# Tuning an antibody against a mycobacterial secreted protein

The target was a secreted protein from Mycobacterium, or possibly one domain of it. The site combined strands, bearing both charged and hydrophobic side chains, with neighboring loops. The binder was an antibody Fv.

Target sequence: MRVSLFLSDAAQADAQSGKVHALGLGWRQCQTPTPPFALVLFLDIDWDETNKQHQLKCQLLTADGDPVVVPGPHGPQRILFEAAAEAGRAPGAIHGTSVRMPLTLNIPAGIPLEPGIYEWRVEVEGYERATAVEAFIVAGGGHPPASCG

Starting antibody: VH: DVQLQESGPSLVKPSQTLSLTCSVTGDSISEKAWSWIRKFPGNRLEYMGYVDYDGYIYYNPSLKSRISITRDTSKNQYYLDLNSVTTEDTATYYCANGKLEYWGQGTLVTVSA VL: DIVLTQSPATLSVTPGNSVSLSCRASQSVQNFLHWYQQKSHESPRLLIKYASTLMSGIPSRFRGRGRGTRFRLSINSVETEDFGMYFCQQSYTRPKTFGGGTKLEIK

This is the structural model for those sequences.
Amino acid sequence: MRVSLFLSDAAQADAQSGKVHALGLGWRQCQTPTPPFALVLFLDIDWDETNKQHQLKCQLLTADGDPVVVPGPHGPQRILFEAAAEAGRAPGAIHGTSVRMPLTLNIPAGIPLEPGIYEWRVEVEGYERATAVEAFIVAGGGHPPASCG
Amino acid sequence: DVQLQESGPSLVKPSQTLSLTCSVTGDSISEKAWSWIRKFPGNRLEYMGYVDYDGYIYYNPSLKSRISITRDTSKNQYYLDLNSVTTEDTATYYCANGKLEYWGQGTLVTVSA
Amino acid sequence: DIVLTQSPATLSVTPGNSVSLSCRASQSVQNFLHWYQQKSHESPRLLIKYASTLMSGIPSRFRGRGRGTRFRLSINSVETEDFGMYFCQQSYTRPKTFGGGTKLEIK
């Protein structure tokens, strides 16, 4: 099991093609509160991992390893998303080949972040080596960029 | 108030494992990241690594083959193991939070025959 | 690793005078540079974060500035409690790295 993670301004998985349409891949610096943006994930599922449900956890941390915590309706909340993924085997699939499952997660605007370096981390339950991180920067000082860039 | 306190032996023989404990009071170690730093004779500081709030570990690549950082959330302690030490590992060892705002008092560890 | 070079290594000053300490990074760290003070037999104390943000409880005679590769720590009207070691530290890339320090001592 392998996972890849990318940051974009916007993304949509296309169920017909099995591909992702993404705009603005490759930004590394962002304003606060954050604008809307999207996570693009690719889950590479090995043959013996198909037809099984896999649990994913995606979270925002500081580069120092602290959780990002924001106000929520029930008090302070971590920025954490959970999902389940399962891939079957297409007709005519070659035995022993892996399946790539694309996933997108659109993040609404408004995350208040202090100056610092942050990471999105994705992990697959039960697969310690199936992790991915993608970092970005919120710069300190008086004049941050108007958007992610 | 968050307080950190290092403990462990002050003398370690070459080729042995240096083992230190950091005891944290005033905060739960499961809620934040925690670091190890050392200061060599001559005032050179080296960041060694951290354990994050979720138990994931970062090691300075210069130490990756020799270093282990672990924690025990029930004791509110985290630990440093440095394997195969030499006299060059003689330093004052500090525990600190992830942002390096709160530091322990430091403990001098001498590596000598 | 990002190398931080502090100068001078030692700075002798009469209390009441002002000083400026330099930290140079081997590549840009933007404003992710921090300043620490360490007195004899004490732990490092964070003075300034993100190049210019003074930590709570630190006297206003301390001032940081800089961005990119060149940073300065200024102390206006040095007081006797200010003598000791000063370190810069970057948090832009892993691993975090420290400068070699400047010793501030009485003239």
């Amino acid at each position: 099991m392998r996972v890849s993670l990318f940051l974009s301004d916007a993304a949509q998985a296309d169920a017909q093609s099995g591909k992702v349409h993404a705009l603005g891949l490759g930004w590394r610096q962002c304003q606060t509160p954050t604008p809307p943006f999207a996570l693009v994930l690719f889950l590479d599922i090995d043959w013996d991992e198909t037809n099984k449900q896999h649990q994913l956890k995606c979270q925002l941390l500081t580069a120092d390893g602290d959780p990002v915590v924001v106000p929520g309706p029930h008090g302070p909340q971590r920025i954490l998303f959970e999902a389940a993924a399962e891939a079957g085997r297409a007709p005519g699939a070659i035995h022993g080949t892996s399946v790539r499952m694309p996933l997108t997660l659109n993040i609404p605007a408004g995350i208040p972040l202090e100056p610092g370096i942050y990471e999105w981390r994705v992990e697959v339950e039960g697969y310690e080596r199936a992790t991915a991180v993608e970092a970005f920067i919120v710069a300190g000082g008086g004049h941050p960029p108007a958007s992610c860039g | 108030d968050v307080q950190l306190q290092e403990s462990g032996p002050s003398l370690v023989k070459p080729s042995q494992t240096l083992s230190l404990t950091c005891s944290v009071t005033g905060d739960s170690i499961s809620e934040k990241a925690w670091s190890w730093i050392r200061k060599f004779p001559g005032n050179r500081l080296e960041y060694m690594g951290y354990v994050d709030y979720d138990g994931y570990i970062y090691y300075n690549p210069s130490l990756k083959s020799r270093i282990s950082i672990t924690r025990d959330t029930s004791k509110n302690q985290y630990y440093l193991d440095l394997n195969s030490v030499t006299t060059e590992d003689t330093a004052t060892y500090y525990c600190a939070n992830g942002k390096l705002e709160y530091w322990g008092q430091g403990t001098l560890v001498t590596v000598s025959a | 690793d990002i190398v931080l070079t502090q100068s001078p290594a030692t700075l002798s000053v009469t209390p009441g005078n002002s000083v400026s300490l330099s930290c140079r990074a081997s590549q840009s760290v933007q404003n992710f540079l921090h300043w620490y003070q360490q007195k004899s037999h004490e732990s490092p104390r964070l003075l300034i974060k993100y190049a210019s943000t003074l930590m709570s409880g630190i006297p206003s005679r301390f001032r940081g500035r800089g961005r990119g590769t060149r940073f300065r720590l200024s102390i206006n009207s040095v007081e006797t409690e200010d003598f000791g070691m000063y370190f810069c530290q970057q948090s832009y890339t892993r691993p975090k790295t420290f400068g070699g320090g400047t010793k501030l001592e009485i003239k």

All structures here were predicted by computer, and all effects were calculated at the modelled interface rather than measured. Residues are numbered sequentially along each chain, not by an antibody convention.

At the start, the heavy chain lay against the target's loop from Asp64 to Pro67 and formed salt bridges with target Lys57, Arg78 and Arg121. The light chain covered target Gly116, Ile117 and Ile137 and paired with target Asp64 and Glu119. Each trial made one or two swaps in the best design so far, called the incumbent, and was compared with it.

## The heavy chain near target Asp64 and Arg78

Trial 1 made the heavy swaps S30M + G98V. Ser30, in CDR-H1, had grazed target Arg78, and Gly98, in CDR-H3, had just reached target Asp64. The variant was predicted to bind much more weakly. It could not be placed reliably on the target, so its contacts were unknown. Valine needs more room than glycine and restricts the backbone, which may have disturbed CDR-H3, but neither swap was tested alone.

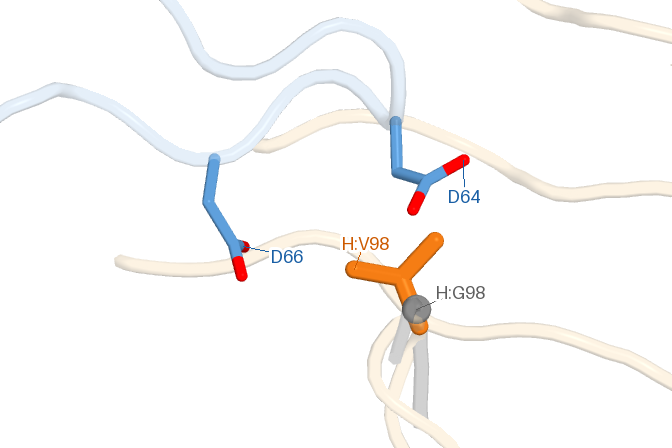
Heavy G98V is shown near target Asp64 and Asp66, with the old side chain gray, the new one orange and target residues blue. Here and below, any dashes link polar atoms that lie close in one sampled model; a bond that most other predictions lack is treated as absent in the text.

## The hydrophobic patch and its neighbors

Trial 2 introduced light N31M in CDR-L1, where Asn31 had made no lasting contact with the target. This design was a better predicted binder and became the incumbent. Met31 rested against target Pro115 and Ala139, while heavy Tyr50 eased away from target Asp64. The longer, flexible side chain probably helped by covering nonpolar surface that asparagine had left unused.

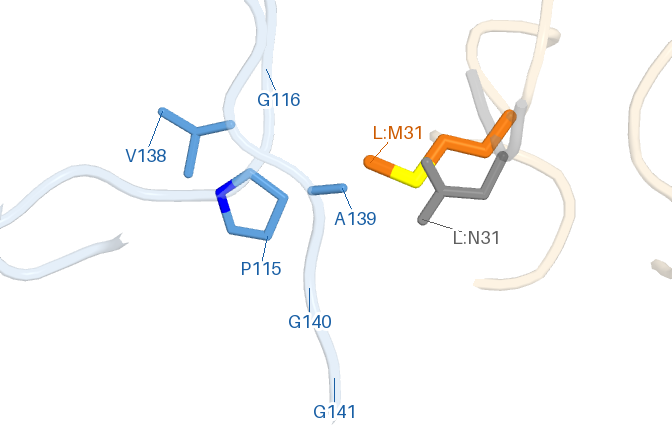
Light N31M is shown with target Pro115, Gly116, Val138 and Ala139.

Next door, trial 3 tested light F32L. The ring of Phe32 had lain across target Gly116, Ile117 and Ile137. The calculation strongly disfavored the swap. Leu32 kept the first two contacts but lost Ile137, and heavy Asp54 lost its hydrogen bond to target Gln59. Although also hydrophobic, leucine seemed too small to span the patch as the flat ring had.

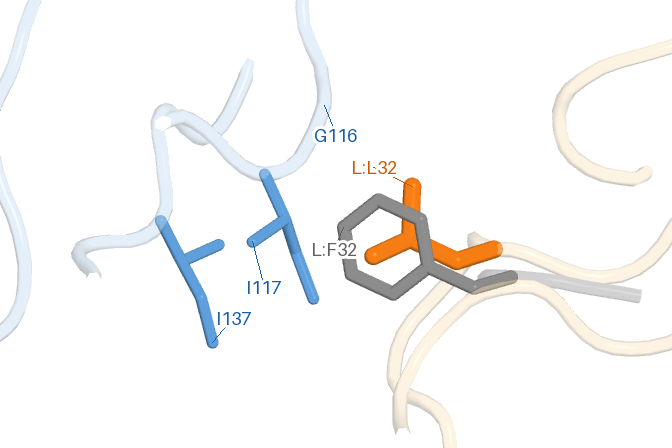
Light F32L is shown with target Gly116, Ile117 and Ile137.

Trial 4 combined heavy Y50H + light Q30M. Heavy Tyr50, in CDR-H2, had only skimmed target Ala63, Asp64 and Gly65, and light Gln30, in CDR-L1, had brushed target Ile137. The variant was predicted to bind more tightly, and both swaps were carried forward. Met30 settled against Ile137, whereas His50 made only faint contact with Ala63 and Asp64. Heavy Asp52 also came near the like charge of target Glu119. Added hydrophobic contact is a plausible source of the gain, though the contributions of the two swaps could not be separated.

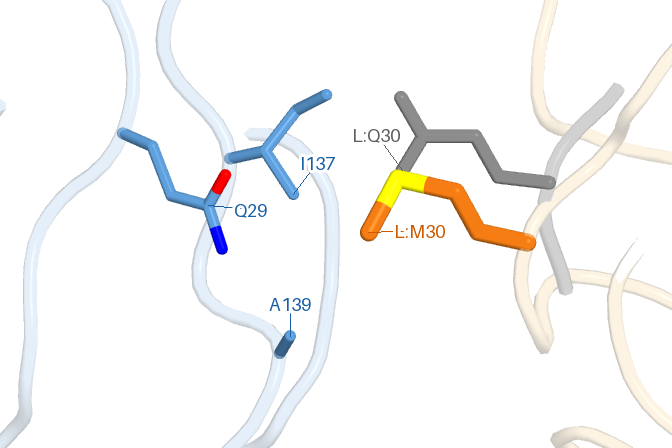
Light Q30M is shown with target Gln29, Ile137 and Ala139.

In trial 5, light F32Y added a hydroxyl to the ring that covered target Gly116, Ile117 and Ile137. The swap was predicted to be highly damaging. Tyr32 nevertheless kept those contacts and added hydrogen bonds to the backbone of target Gly116 and Val138, so the contacts did not explain the result. One possibility is that stripping water from the hydroxyl and its partners cost more than the new bonds returned.

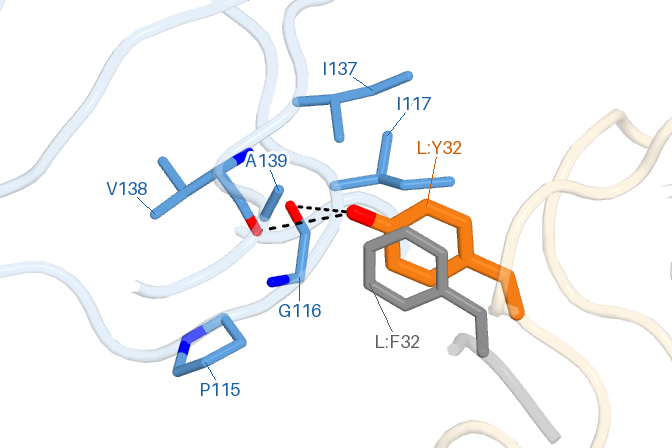
Light F32Y is shown with target Gly116, Ile117, Ile137 and Val138.

Trial 6 removed a hydroxyl with light S91A in CDR-L3, where Ser91 had lightly touched target Ile117. Predicted binding was essentially unchanged, and the incumbent stayed. Ala91 made the same marginal contact, suggesting that the serine hydroxyl contributed little.

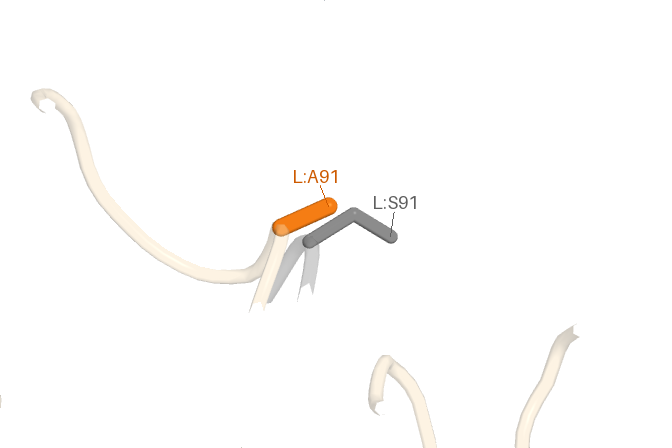
Light S91A is shown with no target residue close enough to be drawn.

## The Gly65 loop, Arg121 and the Pro115 loop of the target

Trial 7 placed heavy A33F in CDR-H1. Ala33 had nestled against target Gly65 and formed a backbone hydrogen bond with target Asp66. The result was a far poorer predicted binder, and no trustworthy arrangement of the complex emerged. Where two chains approach this closely, there is probably room for a methyl group but not for a phenyl ring.

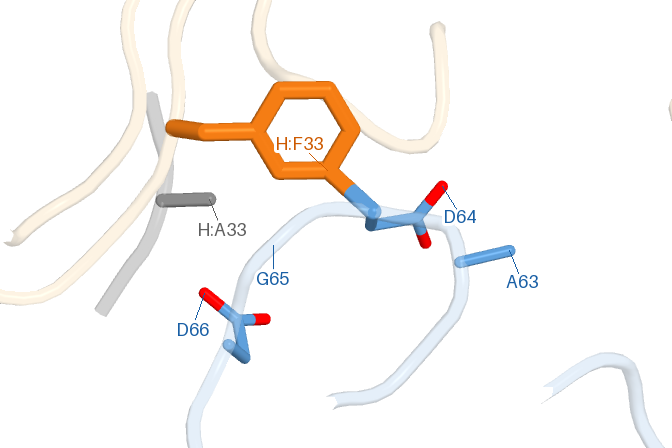
Heavy A33F is shown with target Ala63, Asp64, Gly65 and Asp66.

Trial 8 paired heavy D54S + light F32W. Heavy Asp54, in CDR-H2, had a hydrogen bond to target Gln59 and a salt bridge to target Arg121, despite lying near the negative charge of target Glu123. Light Phe32 still covered target Gly116, Ile117 and Ile137. Together the swaps were expected to hurt greatly. The modelled complex was too uncertain to interpret. Serine cannot form the salt bridge and tryptophan may have crowded the patch, so either or both could have been responsible.

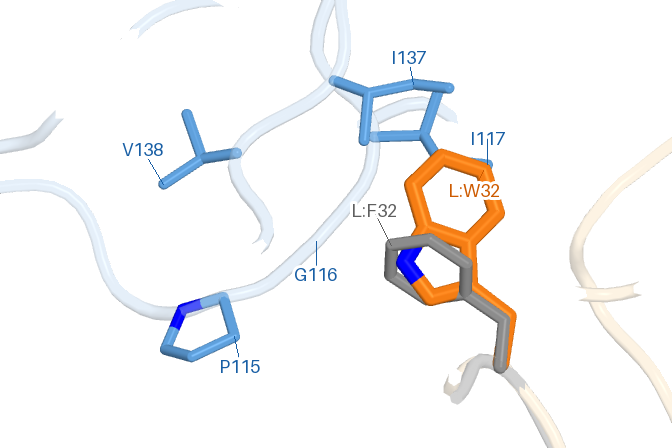
Light F32W, with the variant laid onto the earlier design's pose, is shown with target Gly116, Ile117 and Ile137.

Trial 9 replaced two acidic residues of CDR-H2 through heavy D52H + D54Y. Both had formed salt bridges with target Arg121, with Asp52 also touching target Gly65 and Asp54 hydrogen-bonding to target Gln59. Much weaker binding was predicted, and the antibody had no dependable placement. Exchanging the arginine's two negative partners for bulky rings likely spoiled both charge pairing and fit.

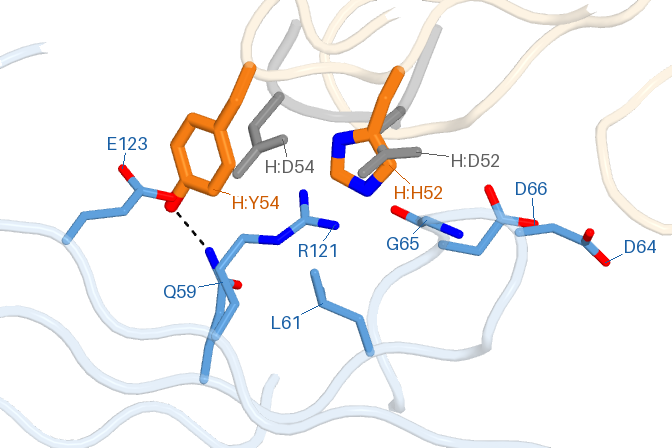
Heavy D52H + D54Y is shown with target Gln59, Gly65, Arg121 and Glu123.

Trial 10 made light Y50R in CDR-L2. Light Tyr50 had leaned on target Pro115 and hydrogen-bonded to its backbone. The calculation favored this swap, which joined the incumbent. Arg50 gave up the hydrogen bond but stayed against Pro115 and formed a salt bridge with target Glu114. Arginine probably suited this loop because its long stem can lie along a proline while its charged tip reaches an adjacent acid.

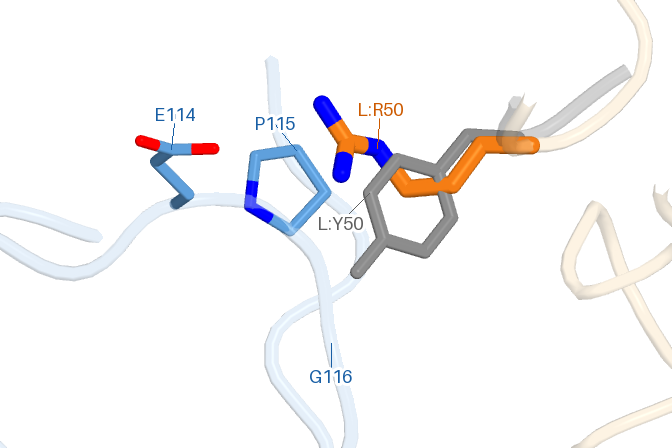
Light Y50R is shown with target Glu114, Pro115 and Gly116.

Trial 11 tested heavy D52Y + Y53N. Asp52 had contacted target Gly65 and Arg121. Tyr53 had lain against target Gln59, Leu61, Pro67 and Arg78, with a hydrogen bond to Gln59 and another between its backbone and that of Gly65. The pair was predicted to be severely damaging.

Tyr52 reached target Leu61, Gly65 and Glu119 and hydrogen-bonded to the last, but the salt bridge was gone, and Asn53 retained only Pro67. Heavy Tyr56 also lost its packing against target Glu123 and Thr131, while light Tyr92 gained target Ile117. The new contacts apparently could not make up for a charge pair and a well-surrounded ring.

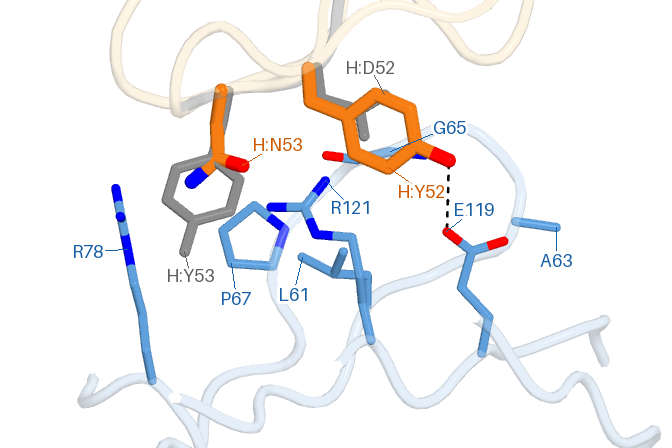
Heavy D52Y + Y53N is shown with target Leu61, Gly65, Pro67, Arg78, Glu119 and Arg121.

## The light chain around target Ile117

Trial 12 applied light F32Y to the incumbent that now carried light Arg50, with Phe32 still on target Gly116, Ile117 and Ile137. The variant was predicted to bind more weakly, though the drop was smaller than in trial 5. Tyr32 kept Gly116 and Ile117 and hydrogen-bonded to the Gly116 backbone, but lost Ile137. Light Met31 lost target Ala139, light Arg50 lost its salt bridge, and heavy Tyr56 lost target Glu123. Accommodating the hydroxyl may have shifted the wider interface.

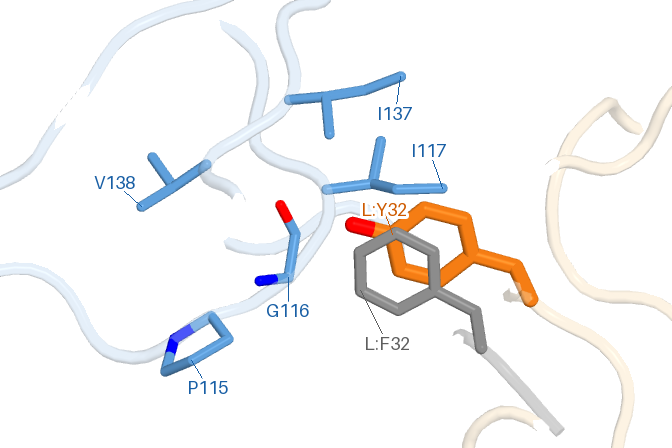
Light F32Y is shown with target Pro115, Gly116, Ile117, Ile137 and Val138.

In trial 13, light S91T added a methyl group to the serine that grazed target Ile117. The swap was predicted to be tolerated, with no clear gain, and was not kept. Thr91 was no more engaged than serine or alanine had been, so this position seemed indifferent among small side chains.

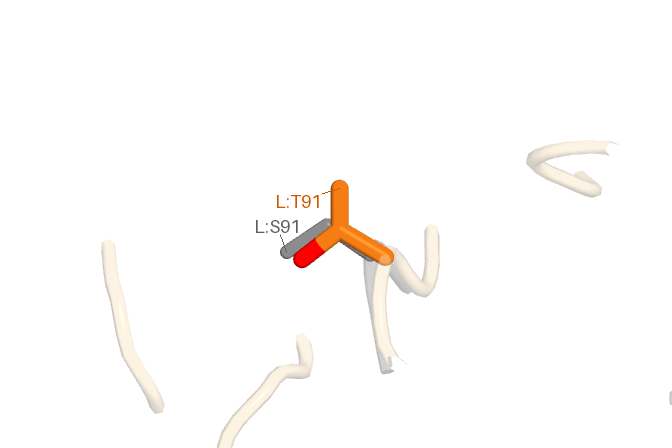
Light S91T is shown with no target residue near enough to be drawn.

Trial 14 used light F32S to exchange the ring over target Gly116, Ile117 and Ile137 for a small polar group. This made a much poorer predicted binder. Ser32 scarcely reached Ile117, and the same contacts of light Met31, light Arg50 and heavy Tyr56 disappeared as in trial 12. Light Tyr92 gained contact with Ile117, but that was apparently a poor substitute for a ring spanning the patch.

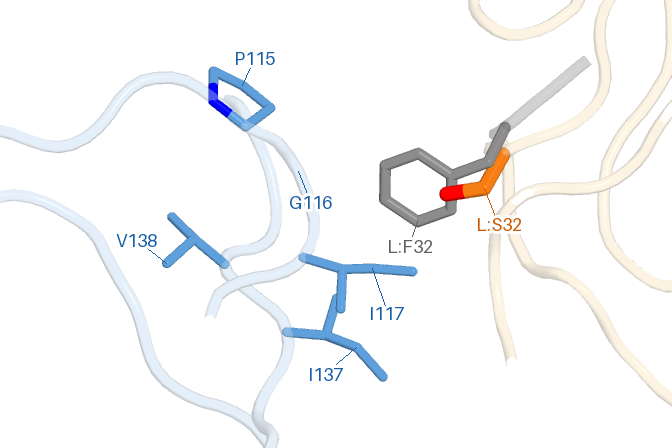
Light F32S is shown with target Pro115, Gly116, Ile117, Ile137 and Val138.

## The heavy chain facing target Asp66 and Glu123

Trial 15 made heavy K99R in CDR-H3, where Lys99 had only glancing contact with target Asp64 and Asp66. The calculation neither favored nor disfavored it, so lysine remained. Arg99 touched both acids just as lightly, and keeping the same charge without forming a salt bridge presumably changed little.

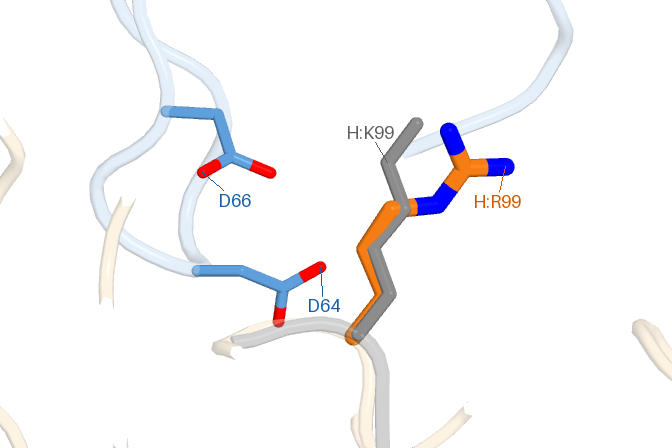
Heavy K99R is shown with target Asp64 and Asp66.

Trial 16 made heavy Y56Q in CDR-H2, where Tyr56 had rested on target Arg121, Glu123 and Thr131. The variant was predicted to bind about as tightly as the incumbent, which was retained. Gln56 merely brushed Arg121 and Glu123, so the contacts alone would have suggested a loss. Perhaps a ring lying on these polar side chains had been worth little.

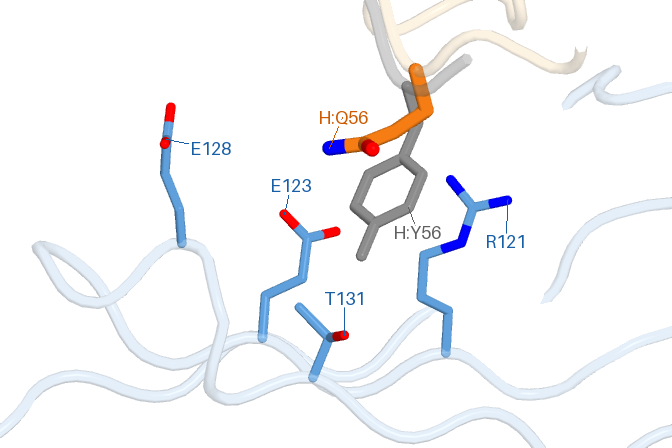
Heavy Y56Q is shown with target Arg121, Glu123, Glu128 and Thr131.

## The whole interface

The best design was the incumbent from trial 10, carrying heavy Y50H and light Q30M + N31M + Y50R. It was predicted to bind much more tightly than the starting antibody, and its interface was modelled with confidence.

Final antibody: VH: DVQLQESGPSLVKPSQTLSLTCSVTGDSISEKAWSWIRKFPGNRLEYMGHVDYDGYIYYNPSLKSRISITRDTSKNQYYLDLNSVTTEDTATYYCANGKLEYWGQGTLVTVSA VL: DIVLTQSPATLSVTPGNSVSLSCRASQSVMMFLHWYQQKSHESPRLLIKRASTLMSGIPSRFRGRGRGTRFRLSINSVETEDFGMYFCQQSYTRPKTFGGGTKLEIK

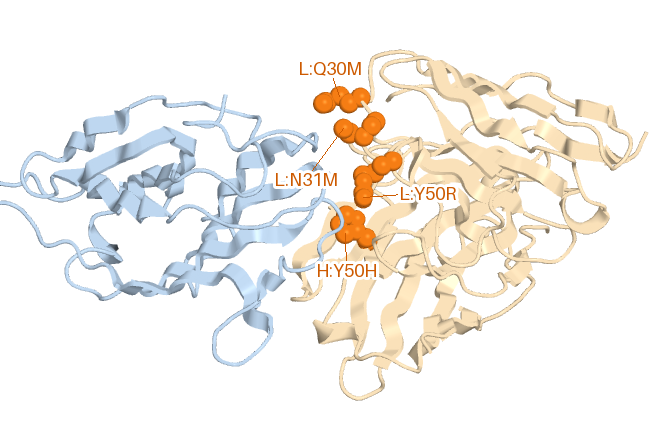
The whole final complex is shown with the target pale blue, the antibody pale orange and the side chains that differ from the start as orange spheres.

On the heavy chain, the predictions favor a small residue at position 33, close against target Gly65 and Asp66. They also favor keeping Asp52 and Asp54 opposite target Arg121, and Tyr53 among target Gln59, Leu61, Pro67 and Arg78, although these three were changed only in paired swaps. Salt bridges from heavy Glu31 to target Arg78, light Arg94 to target Glu119 and light Lys96 to target Asp64 persisted but were untested. Light position 91 and heavy positions 56 and 99 accepted the swaps tried without benefit.

On the light chain, the predictions favor phenylalanine at position 32 over target Gly116, Ile117 and Ile137, with added contacts around it: methionine at 31 on target Ala139, arginine at 50 opposite target Glu114, and possibly methionine at 30 on Ile137. They argue against shrinking the Phe32 side chain or giving it a hydroxyl, putting bulk against the target's Gly65 loop, and removing the acidic partners of target Arg121.